# Reading an antibody interface with an EthD domain, swap by swap

The target, an EthD domain-containing protein from Nocardia: MHLIVFSSPRAGMDEEYNTWYTEVHIPDMLEIPGVKSCTRLRAQPVGGQPPEFAYQADYDIDGDAGAVLKEIKDRSTDGRIRLSPSIDPAAMKVTVWESL

The starting antibody Fv: VH: EVQLVQSGAEVKKPGASVKVSCKASGYTFTSYEIHWVRQAPGQGLEWIGGINPESGVTVYRRKFQGRVTMTADTSTSTVYMELSSLRSEDTAVYYCARRESSGYFDVWGQGTLVTVSS VL: DVQVTQSPSSLSASVGDRVTITCRSSQSVLRIYGVNFLSWYLHKPGKAPQLLIYEASKRASGVPDRFSGSGSGTDFTLTISSLQPEDFATYYCMQAFNRRGTFGQGTKVEIK

Backbone model:
């Protein structure tokens, strides 16, 4: 099971966002039961068109993605997932994928 | 003081294009997206699209895709919206607005009336 | 696409009345980090819209505390606890999602 998050940070805050994501966010996410690993990707333009989202995070999930999404909400609310001022939550797209 | 100041009213014929400017001041221009919203007479607010002024990346409402182009000039802290192939139903007041994270519009321009008449 | 419906389309009220306006999204926007992406705006003819409420329940700077927002998922409410003369206007909610936004149709609050 994969939880794939497409995102763009607040304008001009890519460096802070990427540093926070790698050094703070991924470790916090890995504390969630069932979250096994995360691979980060940067979008590349194709055919000269800029991508809709700048970054992608692919979380490998063992178990129920709905339970993980609930844990992310709960832990971001109580501070176990530490958030950065660089995030733009309304510029994120959350998708769930089954391994074939 | 954070301000968005728009260009003046425009009168256009059907089939023409219009380019409205939105000049930002009082904040770091490249740190916020600028979005455009219009209101036609007797109608509600309608979101058109937006631009990241640093990267130039845009997002458009599907209904305007292919007719709208947004650009940013960081040297003048100005965003432009160009709407082509104008129709009478494009008559509206056009607003630019600064987008905060979580997707809300905290600062608005004064509005630009665009009238499309034959 | 997310569609957003406001209710009522218009209402008549007197100064001092409690007013409630509802906003309903056609589907729940998937949220990460527990942030609600709904905002409320006041709009008067000849003026720019003004932000009242962001993230469903947070008042914007300078907005009087008689304005409050609540709700989650698909159902949201703007409440004006004691209507003042300057509050006669049209009110819009907006659902943000995926860098996009959808406004409700608006609710016109008129003097009775």
């Amino acid at each position: 099971m994969h939880l794939i998050v497409f995102s763009s940070p607040r304008a001009g805050m890519d460096e802070e966002y990427n540093t926070w994501y790698t050094e703070v966010h991924i470790p916090d996410m890995l504390e969630i039961p069932g979250v096994k690993s995360c691979t980060r990707l940067r979008a590349q333009p194709v055919g000269g068109q800029p991508p809709e989202f700048a970054y992608q995070a692919d979380y490998d999930i063992d178990g129920d993605a709905g339970a993980v999404l609930k844990e992310i909400k709960d832990r971001s609310t109580d501070g176990r997932i530490r958030l950065s001022p660089s995030i733009d939550p309304a510029a994120m797209k959350v998708t769930v994928w089954e391994s074939l | 003081e954070v301000q968005l100041v728009q260009s003046g009213a425009e009168v256009k014929k059907p089939g023409a294009s219009v380019k409205v400017s939105c000049k930002a001041s009082g904040y770091t221009f490249t740190s916020y997206e600028i979005h455009w919203v219009r209101q036609a007479p007797g109608q509600g607010l309608e979101w058109i699209g937006g631009i990241n002024p640093e990267s130039g990346v845009t997002v458009y409402r599907r209904k305007f895709q292919g007719r709208v182009t947004m650009t940013a000039d960081t040297s003048t802290s100005t965003v432009y919206m160009e709407l082509s192939s104008l129709r009478s139903e494009d008559t509206a007041v056009y607003y630019c607005a600064r987008r905060e994270s979580s997707g809300y519009f905290d600062v608005w321009g004064q509005g630009t009336l665009v009238t499309v008449s034959s | 696409d997310v569609q957003v419906t406001q209710s009522p389309s218009s209402l008549s009220a007197s100064v001092g009345d409690r007013v409630t306006i509802t906003c309903r999204s056609s589907q729940s926007v998937l949220r990460i980090y527990g942030v609600n992406f709904l905002s409320w705006y006041l709009h008067k003819p000849g003026k720019a819209p003004q932000l009242l409420i962001y993230e469903a329940s947070k008042r914007a700077s300078g907005v009087p505390d008689r304005f409050s927002g609540s709700g989650s998922g698909t159902d949201f409410t703007l409440t004006i606890s004691s209507l003042q003369p300057e509050d006669f206007a049209t009110y819009y909610c907006m659902q943000a999602f995926n860098r996009r936004g959808t406004f409700g149709q608006g609710t016109k609050v008129e003097i009775k």

The site centers on the target's loop from I87 to A91 and the strand that follows, M92 to V94. The light chain covers much of this stretch and reaches a largely hydrophobic patch around the target's H25, I72 and L83. The heavy chain meets the target's charged R10 and D88.

Antibody residues are marked HC (heavy chain) or LC (light chain), and unmarked residue numbers belong to the target. Numbering is sequential along each chain. All structures and binding outcomes here are computed, not measured.

## 1. HC Y32E

HC Y32, in CDR-H1, only grazes the target's R10 and A11. Does swapping it for glutamate hurt binding?

Result: Yes, predicted binding suffers badly. The model cannot place this antibody on the target with confidence. Such light contacts do not explain the loss, though the ring may help support its own loop. The start remains the running best.

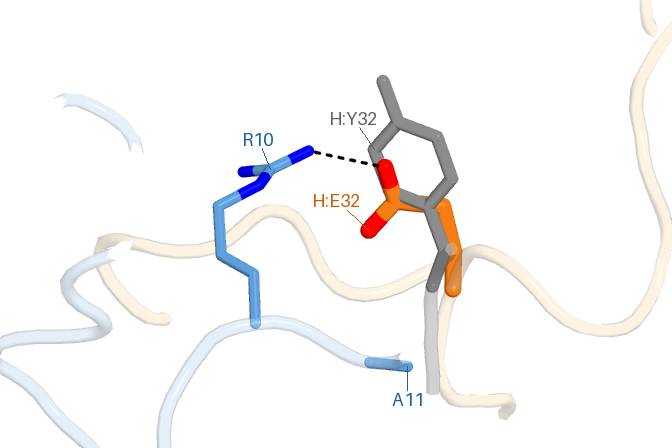
HC Y32E, with the old side chain in gray, the new one in orange, and the target's R10 and A11 in blue. Dashes in these pictures mark polar contacts in a single prediction; the discussion ignores those that don't recur across predictions.

## 2. LC N98E

LC N98, in CDR-L3, rests against K93 and shares a backbone hydrogen bond with A90. Would glutamate here bind any differently from the running best?

Result: Yes, it is predicted to bind more strongly. The contacts stay the same. A negative charge plausibly suits the neighboring K93, although no salt bridge appears. LC N98E is carried forward.

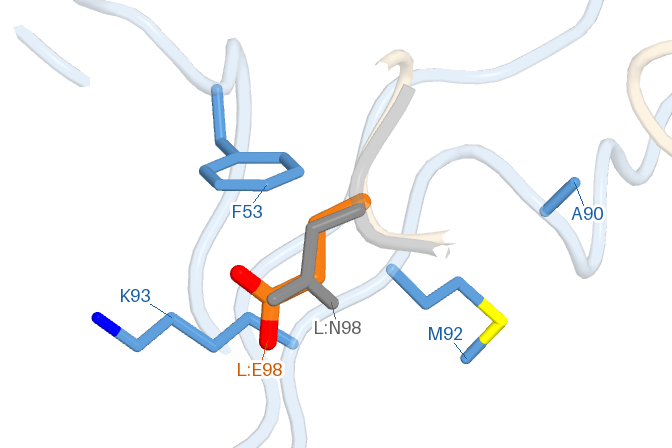
LC N98E beside the target's F53, A90, M92 and K93.

## 3. HC S101K

HC S101, in CDR-H3, lies against R10 and D88. What does lysine here do to target engagement?

Result: Probably no change. Lysine touches the same residues and brings its positive charge close to R10. Repulsion there may offset any attraction to D88. The serine stays.

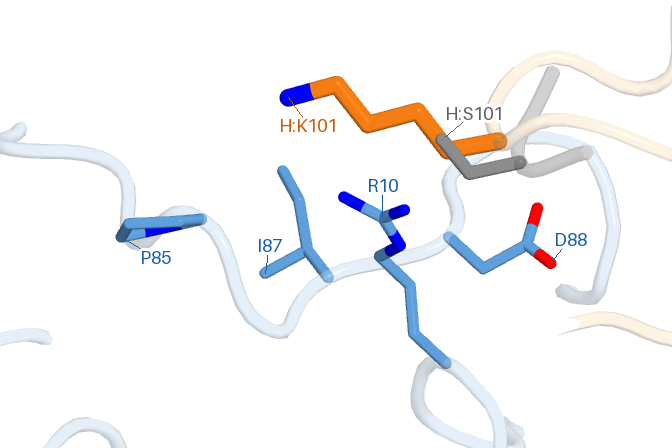
HC S101K with the target's R10 and D88.

## 4. LC Y33F

LC Y33, in CDR-L1, hydrogen-bonds to H25 and nestles among H25, I72, S76, L83, I87 and M92. Does removing its hydroxyl with a swap to phenylalanine hurt binding?

Result: No, the prediction is essentially neutral. The ring loses H25 and I72, keeps the others and picks up P89, while LC R99 gains contact with F53. This suggests the hydrogen bond is dispensable while an aromatic ring fills the space. The running best keeps tyrosine.

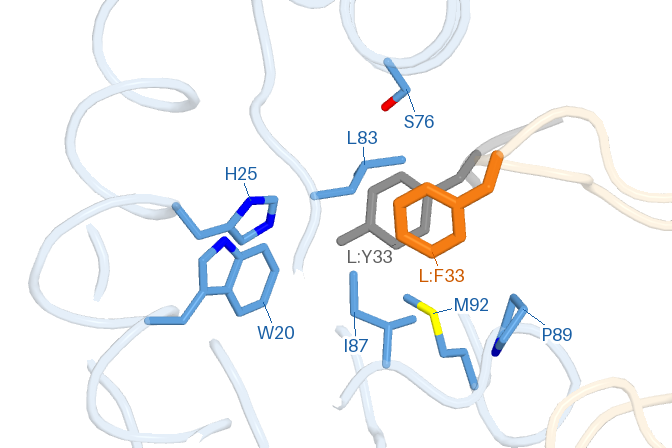
LC Y33F among the target's H25, S76, L83, I87, P89 and M92.

## 5. LC E98L

LC E98 sits against K93, its backbone bonded to that of A90. Would leucine make the antibody bind any differently?

Result: Yes, more weakly in the model. Leucine keeps both interactions and adds F53, while HC S101 loses touch with R10. The added hydrophobic contact apparently cannot replace a negative charge near K93. Glutamate stays.

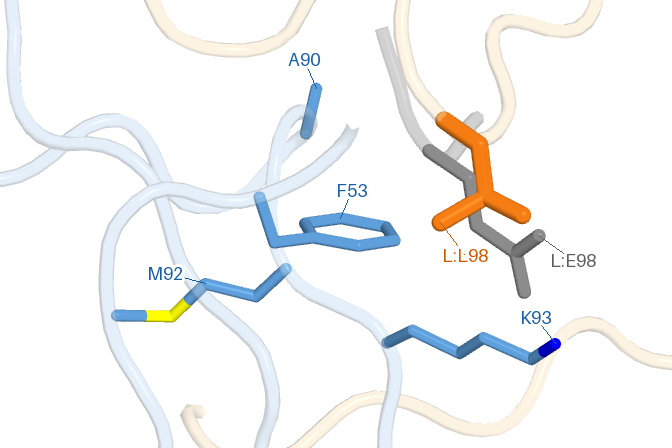
LC E98L near the target's F53, A90 and K93.

## 6. LC F37W

LC F37, in CDR-L1, presses on P89 and A90 in the target's central loop. What would you predict for engagement with tryptophan here?

Result: Probably much weaker engagement. No reliable bound arrangement emerges, so there are no new contacts to read. The larger double ring may simply not fit against the loop. The swap is dropped.

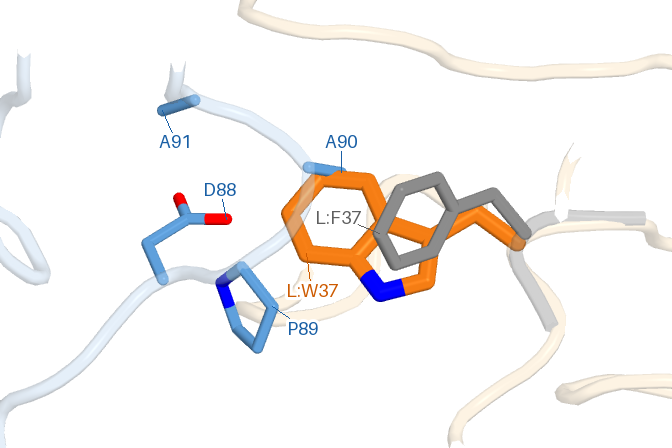
LC F37W laid onto the earlier design's pose, beside the target's D88, P89, A90 and A91.

## 7. HC E33M

HC E33, in CDR-H1, has no lasting contact with the target. Does replacing it with methionine cost any binding?

Result: Yes, predicted binding suffers. Methionine makes no lasting contact either, so the interface offers no direct explanation. The glutamate might help organize the neighboring antibody loops, and it stays in the running best.

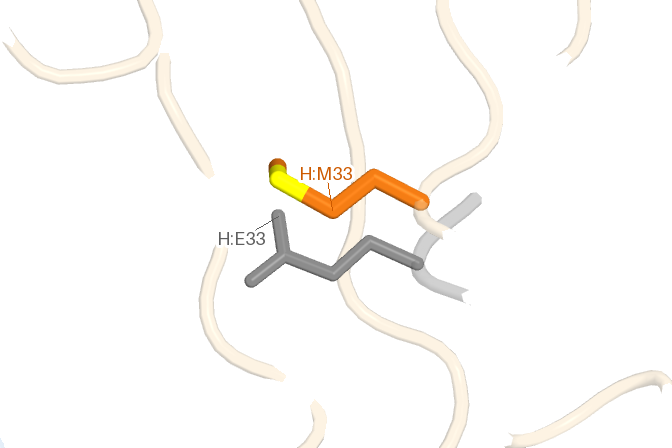
HC E33M, with no target residue close enough to be drawn.

## 8. LC F37L

The ring of LC F37 leans on P89 and A90. Would a swap to leucine change how the antibody binds?

Result: Yes, stronger binding is predicted. Leucine holds the same contacts. Elsewhere, HC Y32 settles against R10 with a hydrogen bond and LC I32 reaches L69, while HC S101 leaves R10 and LC L30 leaves V94. Taken with the tryptophan result, this suggests a tight spot that suits a smaller hydrophobic side chain. LC F37L joins LC N98E in the running best.

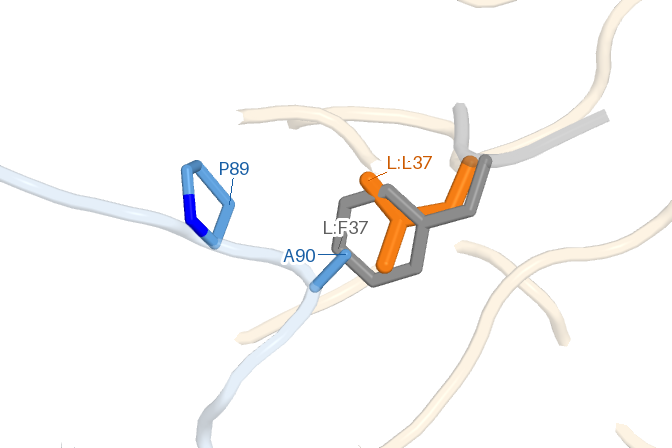
LC F37L against the target's P89 and A90.

## 9. HC S101N

In the running best, HC S101 now rests on D88 alone. How does engagement respond to asparagine?

Result: It probably stays the same. Asparagine touches R10 and hydrogen-bonds to the backbone of P85 and I87. Those bonds may do little more than replace bonds to water. The swap is not kept.

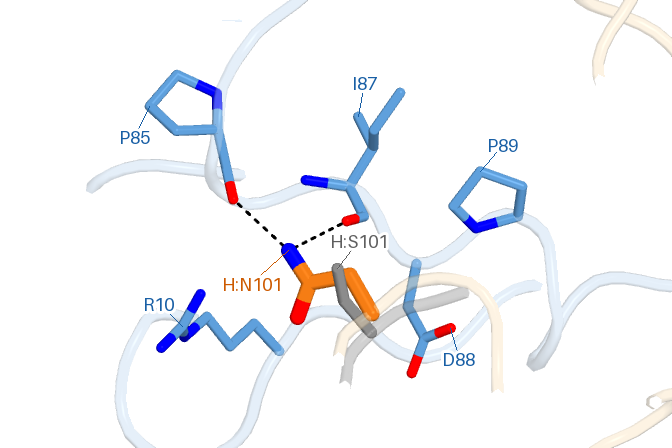
HC S101N with the target's R10, P85, I87 and D88.

## 10. LC V35I

LC V35, in CDR-L1, just brushes P89 at this stage. Does the slightly larger isoleucine hurt binding?

Result: No, it is essentially neutral in the model. Isoleucine sits more fully against P89, but the extra contact seems too small to matter. Valine stays.

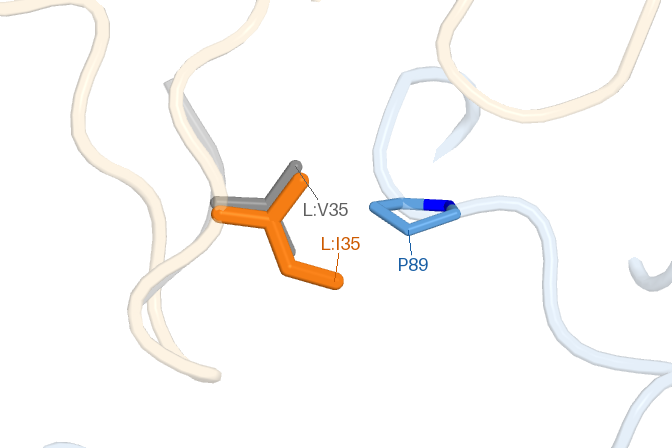
LC V35I next to the target's P89.

## 11. HC S102G

HC S102, in CDR-H3, skims D88, P89 and A90. Would trimming it to glycine make a difference to binding?

Result: No, essentially none is predicted. Glycine hydrogen-bonds to D88 through its backbone, and the serine side chain appears to contribute little. The running best is unchanged.

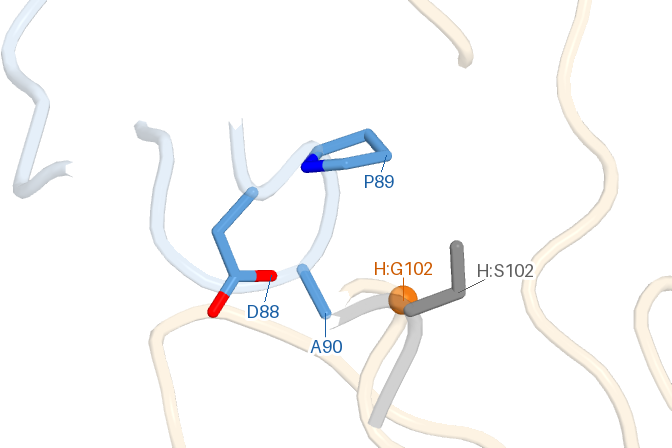
HC S102G alongside the target's D88, P89 and A90.

## 12. LC R31S

LC R31, in CDR-L1, makes only glancing contact with P89, and in the starting design it lies near K73. What does serine here mean for engagement?

Result: Probably much stronger engagement. Serine also hardly meets P89, but its surroundings shift. HC S101 regains R10, the HC S102 backbone bonds to D88, and LC V35 closes onto P89. LC E98 is no longer near the like-charged E52, and HC Y32 lets go of R10.

Removing a bulky positive side chain near the positive K73 may let the antibody seat better. LC R31S is carried forward.

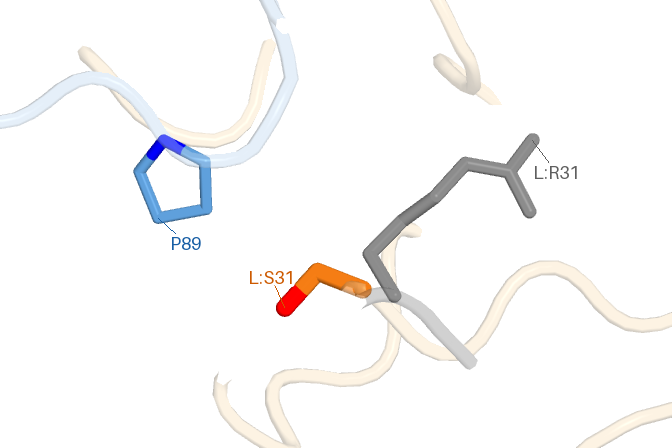
LC R31S near the target's P89.

## 13. LC Y33L

LC Y33 still bonds to H25 and fills the patch it forms with I72, S76, L83, I87 and M92. Does leucine here hurt binding?

Result: Yes, modelled binding weakens. Leucine reaches only S76, L83 and M92, and LC R99 stops resting against E52. Since phenylalanine is tolerated, the patch seems to need the breadth of an aromatic ring as well as hydrophobicity. Tyrosine stays.

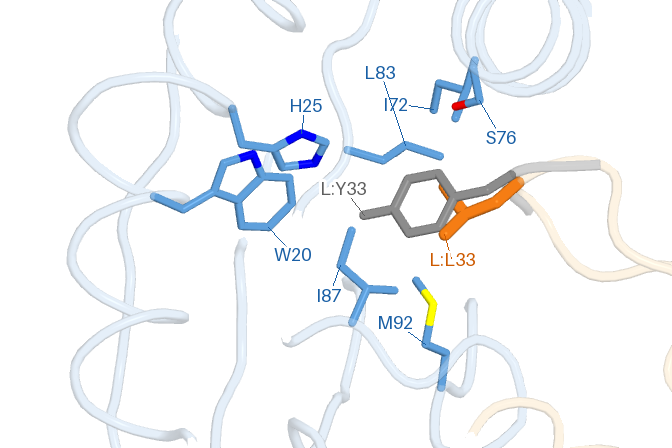
LC Y33L among the target's H25, I72, S76, L83, I87 and M92.

## 14. LC G34K

LC G34, in CDR-L1, is just within reach of K73. Would lysine here bind any differently from the running best?

Result: Yes, it is predicted to bind far more weakly. Lysine lies against K73, while LC I32 loses L69 and LC Y33 loses I72 and S76. HC V57 gains contact with E52. Added bulk, an unwelcome positive charge or the loss of glycine's backbone freedom could each pull CDR-L1 off its patch. Glycine stays.

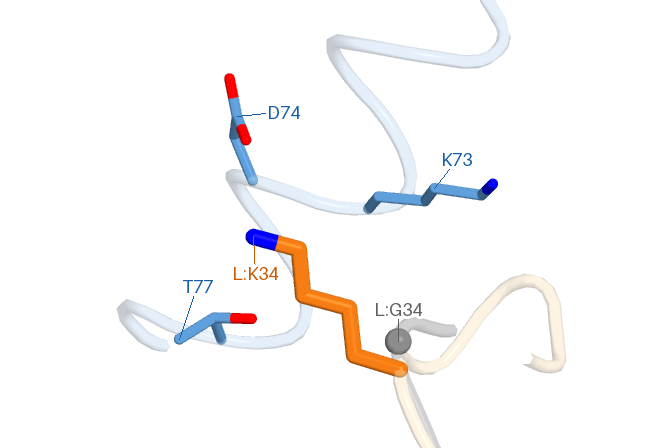
LC G34K facing the target's K73, D74 and T77.

## 15. HC R99Y

HC R99, in CDR-H3, forms a salt bridge with D88. What do you expect tyrosine to do to engagement?

Result: Probably nothing overall. Tyrosine lies against D88 and hydrogen-bonds to it. HC S101 gains a bond to the I87 backbone and LC S31 meets P89, but HC E33 now sits near the like-charged D88, and LC R99 loses E52 and F53. The gains and losses may cancel. Arginine stays.

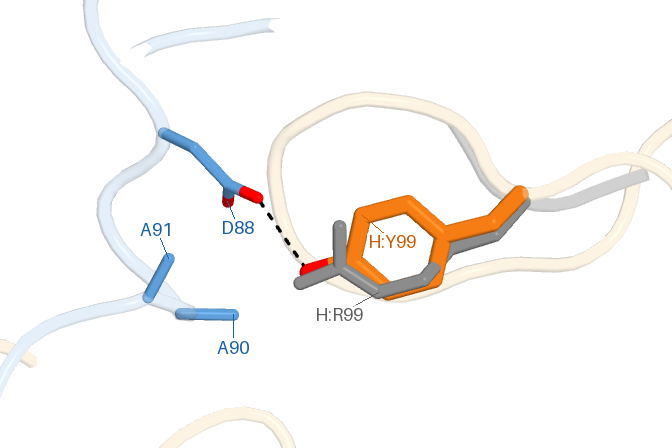
HC R99Y with the target's D88, A90 and A91.

## 16. HC S102T

HC S102 now hydrogen-bonds to D88 through its backbone. Is threonine here bad for binding?

Result: No, the computed effect is essentially neutral. Threonine keeps the bond and touches P89, while LC V35 loses that proline. As with glycine, a backbone interaction seems to leave the choice of small side chain open. Serine stays.

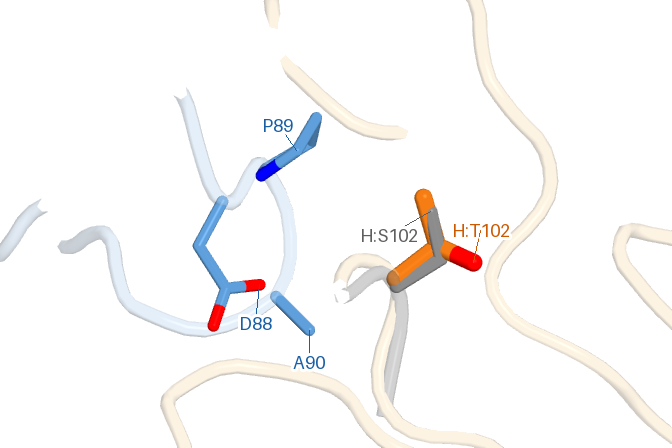
HC S102T beside the target's D88, P89 and A90.

## 17. HC R99Q

HC R99 pairs its positive charge with D88. Would uncharged glutamine alter binding?

Result: No, predicted binding is about the same. Glutamine scarcely reaches D88, and HC S101 trades its D88 contact for a hydrogen bond to the I87 backbone. Together with the tyrosine result, this suggests the salt bridge gives little net benefit. The swap is not kept.

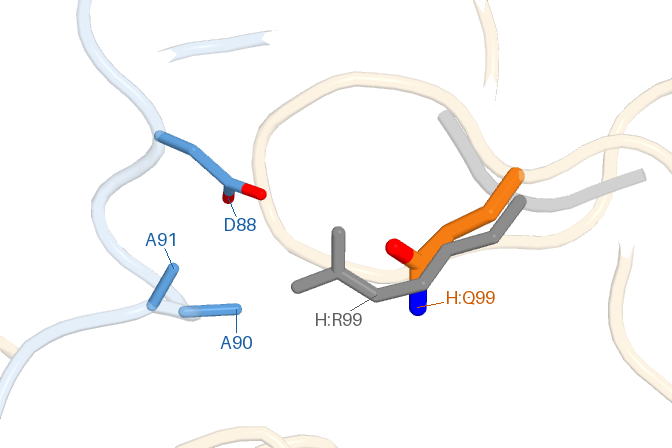
HC R99Q near the target's D88, A90 and A91.

## 18. HC S31M

HC S31, in CDR-H1, makes faint contact with A11. What is your prediction for engagement with methionine?

Result: Probably no change. The longer side chain lies along G12 and M13, but the cost of holding a flexible methionine still may cancel that gain. Serine stays.

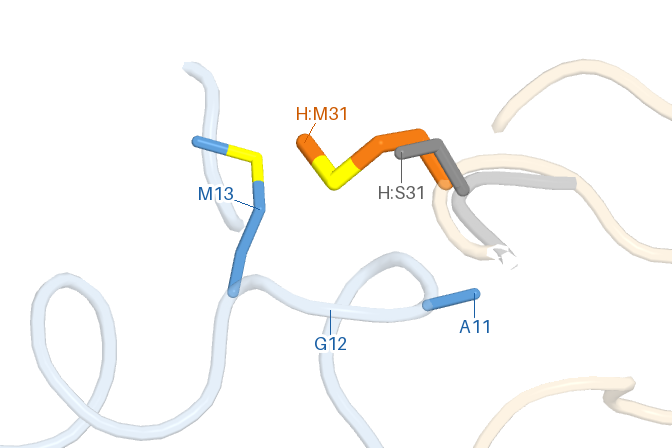
HC S31M by the target's A11, G12 and M13.

## The best design overall

The best design in this series: VH: EVQLVQSGAEVKKPGASVKVSCKASGYTFTSYEIHWVRQAPGQGLEWIGGINPESGVTVYRRKFQGRVTMTADTSTSTVYMELSSLRSEDTAVYYCARRESSGYFDVWGQGTLVTVSS VL: DVQVTQSPSSLSASVGDRVTITCRSSQSVLSIYGVNLLSWYLHKPGKAPQLLIYEASKRASGVPDRFSGSGSGTDFTLTISSLQPEDFATYYCMQAFERRGTFGQGTKVEIK

It carries LC R31S, LC F37L and LC N98E, with the heavy chain unchanged. Its interface is modelled with confidence, and it is predicted to bind far better than the start.

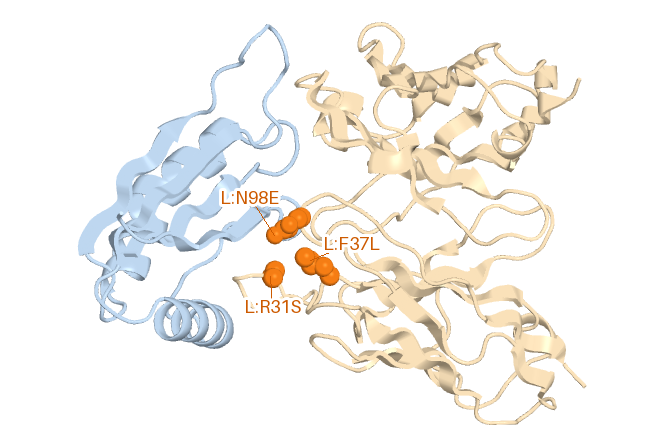
The whole final complex, with the target in pale blue, the binder in pale orange, and the side chains that differ from the start as orange spheres.

## What this target wants from a binder

The predictions favor a closely seated CDR-L1. An aromatic ring at LC 33, tyrosine or phenylalanine, covers the patch around the target's L83, I87 and M92. LC I32 adds hydrophobic contact with L69, I72, M92 and V94, though no swap tests it. Nearby, smaller side chains fare best: serine at LC 31, glycine at LC 34 and leucine at LC 37. Valine and isoleucine serve about equally at LC 35.

In CDR-L3, the backbones of LC 98 and LC 99 bond to A90, and the model prefers glutamate at LC 98, beside K93. Salt bridges from LC R100 to E52 and from HC E100 to R10 also appear, but their worth is untested.

On the heavy chain, the predictions favor keeping HC Y32 and HC E33 despite their slight or absent target contact. HC 31, HC 99, HC 101 and HC 102 accept every swap tried without improving, so a new contact alone is poor evidence of a better design.

The model disfavors long positive side chains at LC 31 and LC 34, tryptophan at LC 37, and leucine in place of the ring at LC 33 or the acid at LC 98.